The target was a NIPSNAP family protein from Streptomyces sp. TS71-3, or possibly one domain of it.

Target sequence: MRMITCVVQYVIDPAKIESFERFGHRWMELVDRHGGTHHGYFLPSEGASDRALALFSFPSLAAYEEYRALFGRDPEFIEADRIRDESGCVLRYERTFMRPLLPDRP

The site was mostly helical, taking in R33, H34 and much of E65 to D85, including a loop from F71 to D74. Beside these lay V90 and the strand from L91 to Y93. The binder was an antibody Fv, numbered sequentially along each chain. Its residues are marked VH or VL, and unmarked residues belong to the target.

Starting design, the first reference: VH: EVKLLESGGGLVKPGGSLKLSCTASGITLKNKWLSWVRQIPEKRLEWVASITFRSVKSYPDSVAGRFTISRDNVRNILYLQMSSLRSEDTALYYCARGAILGYWGQGTLVTVSS VL: DIVMTQAAFSNPVTLGTSASISCRSTKSLLYKDGLYLLYWYLQKPGQSPQLLIYQLYNRFSGVPNRFSSSGSGTDFTLRISRVEAEDVGVYYCAQLGYNPDTFGGGTKLEIK

Predicted structure:
């Protein structure tokens, strides 16, 4: 079974970074709870002030499908969407699926 | 392979009660989105209950207060407790797994008749 | 409640040709980010329903690519290219997410 990684590239409103952080924390919990492994959100530090990156993996497309099935249905996913949308912290995003090459862990 | 199997259907008089069960093999029901959907033969499908990952239960007005969805995570069993049954509750009752109703059982027939 | 409306019968089709099944909702099913809470199910004779399409555009695991779905707002269409004998059955659209979850009345696919 081949693992897949969802890579999300964000353009964010820097003035709303605290809301983006709340959104990211909620989403990391949801991914972990629903069959995925979240590798973290990566926020502006030096350089562009408005770019962020999130990576999370699922053991299969079927597992991703179960997770995606909750969008618009599960109250916790809906609340996470509300944080993003009401604040306007995300201006746009692009989602790409990639095959991970990860280091072995002891 | 995922297999869901309903049981507990039968003939019952109006006002009566039944408890339906759904067992699963090849998949866990623990902390999963689960639903009951019924079908009057040759007619429409009607959602009748769901239970979320956090065990939040929901029902349409047509059965609210009369039906209760529950699950036993240890035994891997989903239940539908039906009470105050009416003739219009006569249907084939399916259990379904997943928020998108991706896996369905074969159904168990409930007949409510004098 | 959101009412999902389908004609009871499709126009009869010849094996190997295309079929279309229409569905209308009384409310827009657009949630967010282009995500529609619209689902298609097939019930073959003597069988339980099976999921074909979820969230308007996505084929469920194991569903052939000759099934596709399109639409906007409140008007939706399931297309079946190269209809096969095994495609015979009743097709239901559904909305899942705007409580209560509701199904259309079903459209029976007929073959000439």
């Amino acid at each position: 079974m081949r693992m897949i990684t969802c890579v999300v590239q964000y353009v964010i409103d820097p003035a709303k970074i605290e809301s983006f952080e709340r959104f990211g924390h909620r989403w990391m919990e949801l991914v972990d709870r629903h069959g995925g492994t979240h590798h973290g959100y990566f926020l502006p530090s030096e350089g562009a002030s408005d770019r962020a990156l999130a990576l999370f993996s699922f053991p299969s497309l079927a597992a991703y499908e179960e997770y995606r099935a909750l969008f618009g249905r599960d109250p916790e996913f809906i609340e996470a969407d509300r944080i993003r949308d009401e604040s306007g912290c995300v201006l746009r995003y692009e989602r790409t699926f990639m095959r991970p090459l990860l280091p072995d862990r002891p | 392979e995922v297999k869901l199997l309903e049981s507990g259907g039968g003939l019952v008089k109006p006002g009566g009660s039944l408890k339906l069960s759904c067992t699963a093999s090849g998949i866990t029901l623990k902390n999963k989105w689960l639903s009951w959907v019924r079908q009057i033969p040759e007619k429409r499908l009607e959602w009748v209950a769901s239970i979320t990952f956090r065990s939040v239960k929901s029902y349409p007005d047509s059965v609210a207060g009369r039906f209760t969805i529950s699950r036993d995570n240890v035994r891997n069993i989903l239940y539908l407790q039906m009470s105050s049954l009416r003739s219009e509750d006569t249907a084939l009752y399916y259990c379904a797994r997943g928020a998108i109703l991706g896996y369905w059982g074969q159904g168990t027939l409930v007949t409510v008749s004098s | 409640d959101i009412v999902m409306t389908q004609a009871a019968f499709s126009n009869p089709v010849t094996l190997g040709t295309s079929a279309s099944i229409s569905c209308r909702s009384t409310k827009s099913l657009l949630y967010k980010d282009g995500l529609y809470l619209l689902y298609w199910y097939l019930q073959k004779p003597g069988q339980s329903p099976q999921l074909l399409i979820y969230q308007l555009y996505n084929r469920f695991s194991g569903v052939p690519n000759r099934f596709s779905s399109s639409g906007s707002g409140t008007d939706f269409t399931l297309r079946i290219s190269r209809v096969e004998a095994e495609d015979v059955g009743v097709y239901y659209c559904a909305q899942l997410g705007y409580n209560p979850d509701t199904f259309g009345g079903g459209t029976k696919l007929e073959i000439k």

Nothing here was made or assayed, so all structures and binding effects are predictions.

## Mutant 1: VL 54

The first swap was Y to H at VL framework position 54, where tyrosine packed against E65 and hydrogen-bonded to it. Predicted affinity hardly moved, and the reference stayed. Histidine only grazed A69, but small gains elsewhere may have offset the lost bond.

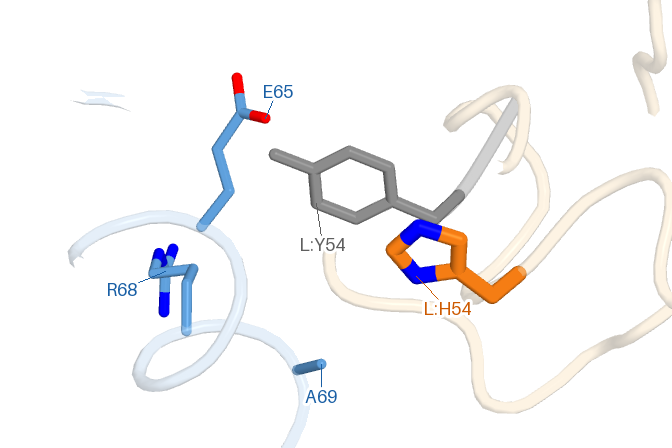
Y to H at VL 54 near E65, R68 and A69, with the old side chain gray, the new one orange and target residues blue. The close-ups each come from a single predicted structure, whose polar contacts are dashed; the text goes by what most predictions agree on, which may be fewer bonds.

## Mutant 2: VH 53, 100; VL 32, 60

VH took F to V at position 53 and I to K at 100, which had packed on H34 and A69 respectively. VL took K to S at 32, a salt-bridge partner of D85, and F to Y at 60, which brushed E65. The mutant came out far behind in the prediction. With no reliable pose, no single swap could be blamed.

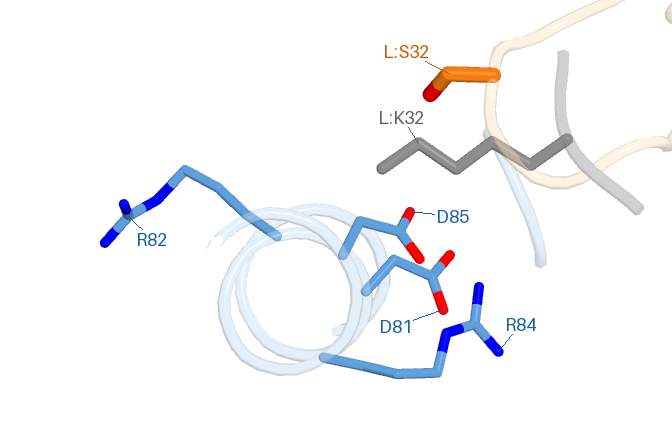
K to S at VL 32, overlaid on the reference pose, near D81, R84 and D85.

## Mutant 3: VL 33

In CDR-L1, the swap was D to W at position 33. The aspartate had a salt bridge with R84, and packed and hydrogen-bonded with Y93. The swap was predicted to strengthen binding, and this mutant became the reference. Tryptophan lay against R84 and V90 through Y93 and hydrogen-bonded to D85. Its broad ring probably gained more in packing than the salt bridge had provided.

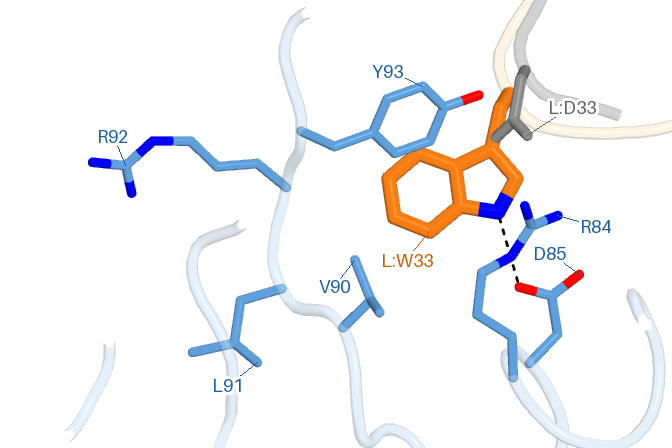
D to W at VL 33, with R84, D85 and V90 through Y93.

## Mutant 4: VH 33, 53, 99; VL 33

VH had W to D at position 33, F to E at 53 and A to M at 99. The old residues touched, in turn, L70, R73 and D74; R33 and H34; and A69 and R73. VL had W to I at 33, replacing the ring against the strand. Predicted affinity fell steeply, and no dependable pose emerged. Removing three aromatic side chains together may have cost too much packing.

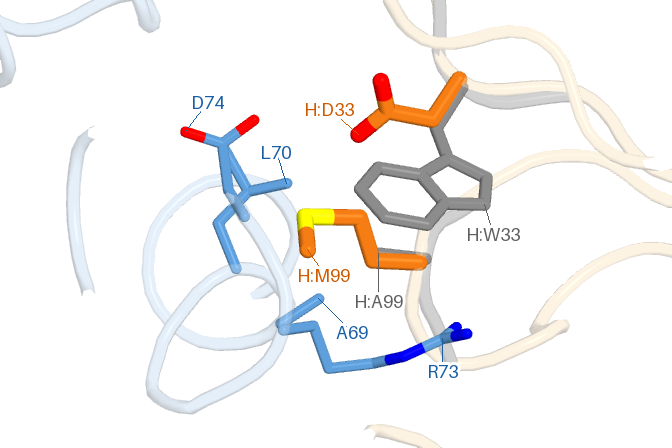
A to M at VH 99 and W to D at VH 33, overlaid on the reference pose, near A69, L70, R73 and D74.

## Mutant 5: VH 100; VL 32, 58, 61

I to V at VH position 100, against A69, came with K to E at VL 32, N to V at VL 58 and S to A at VL 61. Those VL residues had paired with D85, grazed R68 and hydrogen-bonded to E65, respectively. The set was predicted to weaken binding. Both valines kept the old contacts, but alanine lost the bonds to E65. Glutamate paired with R84 yet sat near D81 and D85, so repulsion may have contributed.

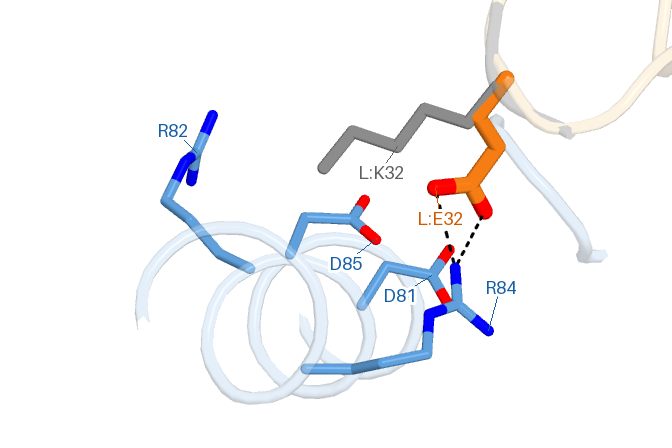
K to E at VL 32, near D81, R84 and D85.

## Mutant 6: VL 32, 60

The swaps were K to S at VL position 32, salt-bridged to D85, and F to H at VL 60, packed on E65. The pair came out ahead in the prediction and was carried forward. Serine hydrogen-bonded to R84 and D85, plausibly because a neutral hydroxyl suits either charge. Histidine kept the E65 packing and added a hydrogen bond, while VL S61 lost one. Either swap could have driven the gain.

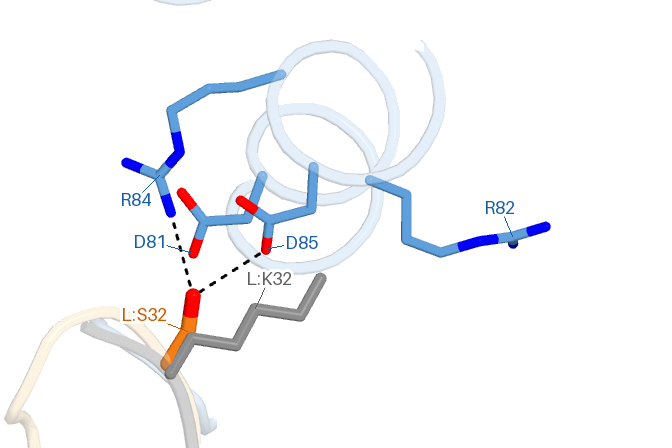
K to S at VL 32, near D81, R84 and D85.

## Mutant 7: VL 33

W to D at VL position 33 restored the starting residue in place of the ring contacting R84, D85 and the strand. Predicted affinity dropped sharply, with no trustworthy pose. This supported the value of the ring's packing. The starting design had accommodated aspartate here, perhaps helped by the neighboring VL K32, now gone.

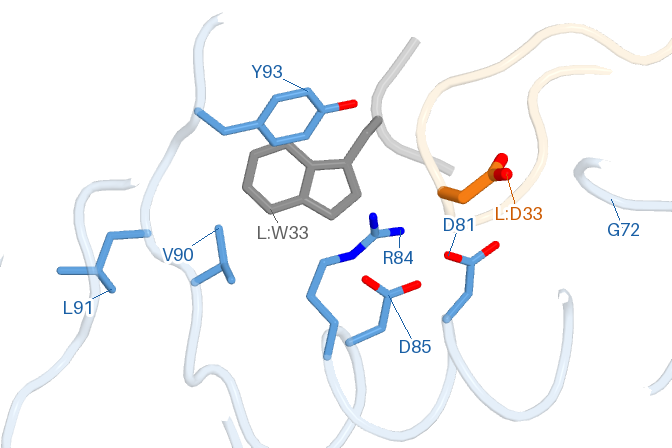
W to D at VL 33, overlaid on the reference pose, near R84, D85, V90, L91 and Y93.

## Mutant 8: VL 37, 54

VL received L to S at position 37, which rested on G72, and Y to R at 54, which lay against E65 and R68. Together they were predicted to weaken binding greatly, and the pose was uncertain. Lost nonpolar cover over G72, or a positive charge beside R68, might have been responsible.

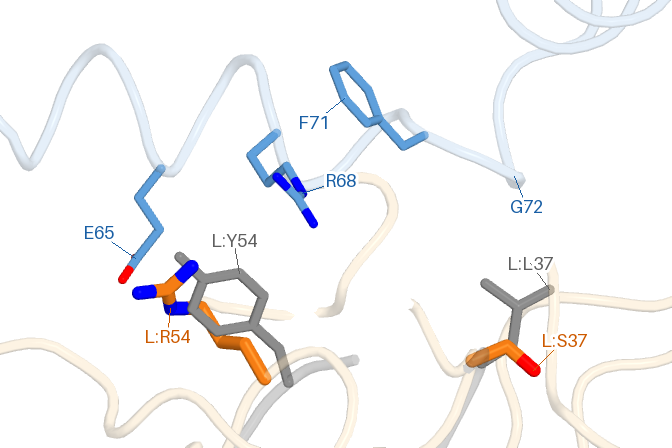
Y to R at VL 54 and L to S at VL 37, overlaid on the reference pose, near E65, R68, F71 and G72.

## Mutant 9: VL 31, 96

Y to L at VL position 31 accompanied L to W at VL 96. The tyrosine packed on G72, I78 and D81 and hydrogen-bonded to D81, while the leucine touched R73. In the prediction, this mutant fell well behind. Tryptophan still met R73, but the new leucine scarcely reached G72. Losing tyrosine's reach and hydroxyl was a likely cause, though the pairing left that unproven.

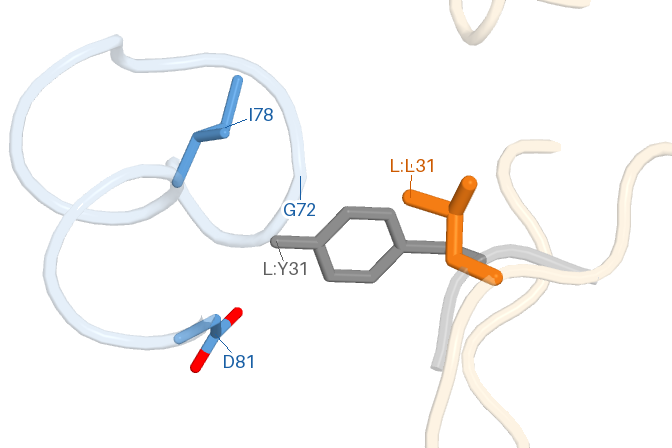
Y to L at VL 31, with G72, I78 and D81.

## Mutant 10: VH 33, 50, 55; VL 54

VH had W to F at position 33, which touched L70, R73 and D74, plus S to W at 50 and S to A at 55, neither in steady contact. VL had Y to W at 54, against E65 and R68. Predicted affinity rose, and all four swaps entered the reference.

VH F33 retained L70 and R73, VL W54 retained both partners, and VH A55 stayed clear of the target. VH W50 newly packed on P75. Aromatic rings pack well against proline, which may have helped outweigh lost hydrogen bonds to E65 and R68, but no swap was tried alone.

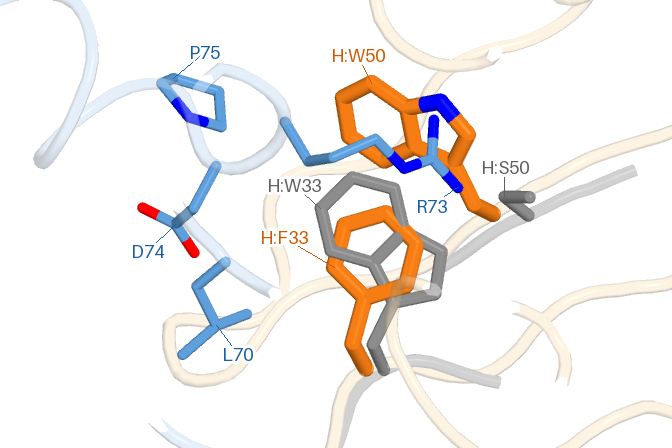
W to F at VH 33 and S to W at VH 50, with L70, R73, D74 and P75.

## Mutant 11: VH 100

In CDR-H3, I to V at position 100 shortened a side chain resting on A69. Predicted binding was essentially level, so isoleucine stayed. Valine still reached A69, suggesting the extra carbon was dispensable.

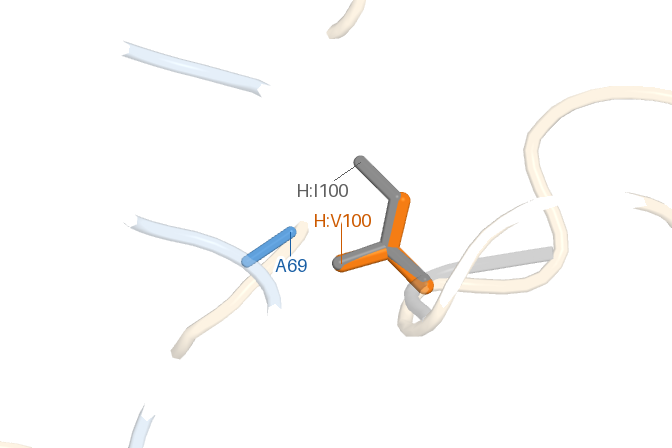
I to V at VH 100, beside A69.

## Mutant 12: VL 31

Y to S at VL position 31 replaced the ring that packed on G72 and D81 and hydrogen-bonded to D81. The swap was predicted to weaken binding. Serine barely met G72, and neighboring VL S32 traded its bonds with R84 and D85 for one with D81. A hydroxyl apparently needed the ring's length and surface to serve here.

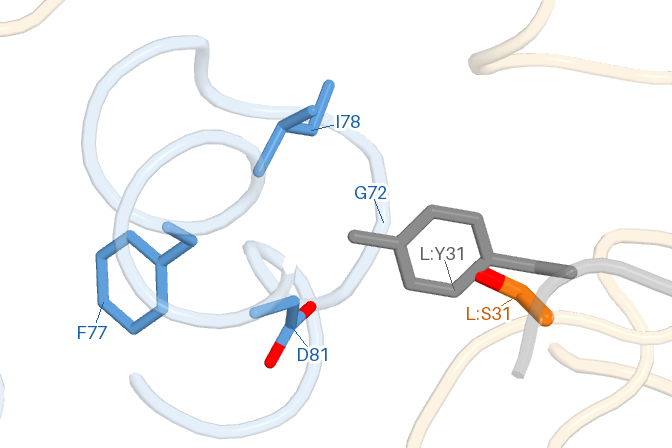
Y to S at VL 31, with G72, F77, I78 and D81.

## Mutant 13: VH 99; VL 31

A to G at VH position 99 was combined with Y to D at VL 31. The alanine packed on A69, L70 and R73, with a backbone hydrogen bond to R73, and the tyrosine contacted G72 and D81. Predicted affinity fell a long way, leaving no credible pose. Glycine may have loosened CDR-H3, and aspartate may have repelled D81.

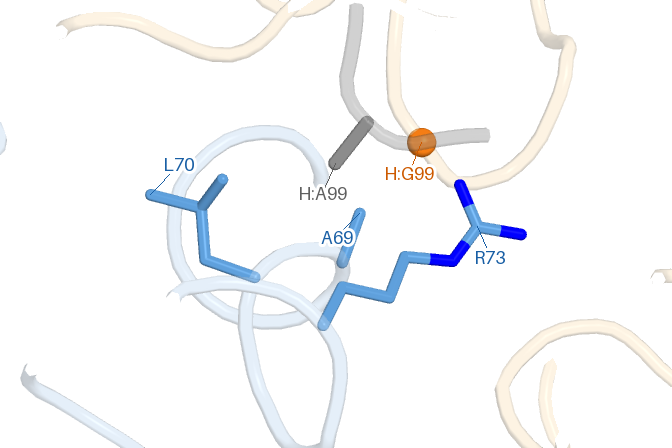
A to G at VH 99, overlaid on the reference pose, near A69, L70 and R73.

## Mutant 14: VL 39

Y to F at VL position 39 removed the hydroxyl from a residue that just skimmed R73. The prediction was about even, and tyrosine was kept. Phenylalanine made no steady contact, so that light touch probably mattered little.

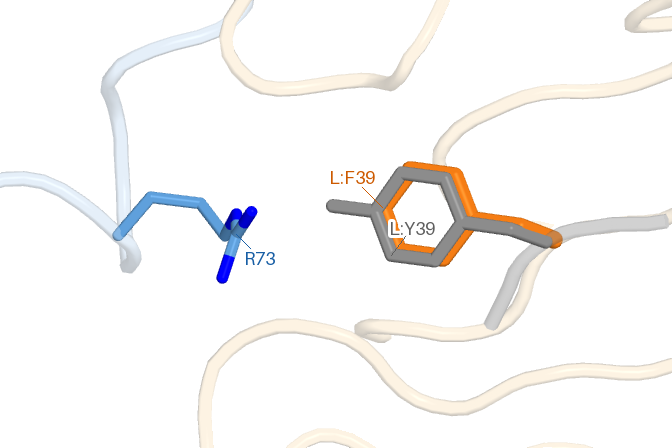
Y to F at VL 39, near R73.

## Mutant 15: VH 97; VL 32, 35, 97

R to F at VH position 97 replaced a salt-bridge partner of E66. VL had S to Q at 32, L to D at 35 and G to Q at 97. In turn, these had bonded to R84 and D85, packed on F71, and grazed G72 and R73. The mutant came out far behind in the prediction.

Phenylalanine had no steady partner, VL Q32 bonded only to R84, and VL Q97 merely brushed G72. Aspartate gained a salt bridge with R68, which seemingly could not repay the combined losses.

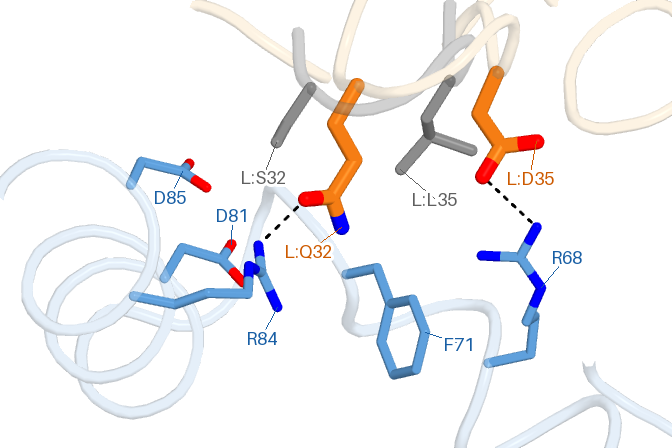
S to Q at VL 32 and L to D at VL 35, with R68, F71, D81, R84 and D85.

## What the predictions favored

Mutant 10, which also carried the swaps of mutants 3 and 6, was the best design. It had a confidently modelled interface and came out far ahead of the start in the prediction.

Final design: VH: EVKLLESGGGLVKPGGSLKLSCTASGITLKNKFLSWVRQIPEKRLEWVAWITFRAVKSYPDSVAGRFTISRDNVRNILYLQMSSLRSEDTALYYCARGAILGYWGQGTLVTVSS VL: DIVMTQAAFSNPVTLGTSASISCRSTKSLLYSWGLYLLYWYLQKPGQSPQLLIWQLYNRHSGVPNRFSSSGSGTDFTLRISRVEAEDVGVYYCAQLGYNPDTFGGGTKLEIK

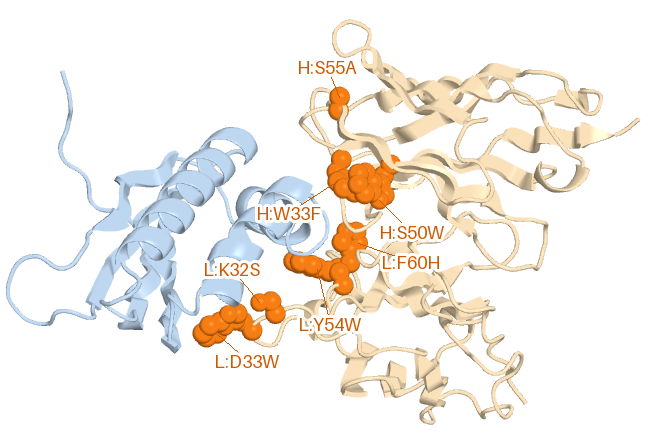
The final complex, with the target pale blue, the binder pale orange and side chains differing from the start as orange spheres.

The predictions favored aromatic packing, most clearly in CDR-L1: tryptophan at VL 33 against R84 and V90 through Y93, and tyrosine at VL 31 spanning G72 and D81. Support for serine at VL 32, histidine at VL 60 and the rings at VH 33, VH 50 and VL 54 came only from combined swaps.

Around the middle of the site, the best design kept nonpolar side chains: VH A99 and isoleucine at VH 100 (where valine did as well) against A69, VL L35 on F71 and VL L37 on G72. Salt bridges joined VH K32 and VH R97 to E66, VH R54 to E76, and VL D101 to R73, though none of these was probed alone.

The predictions argued against shrinking VL Y31 or VL W33. Less certainly, they disfavored acids beside D81 and D85, and trading established nonpolar contacts for charged or small polar side chains.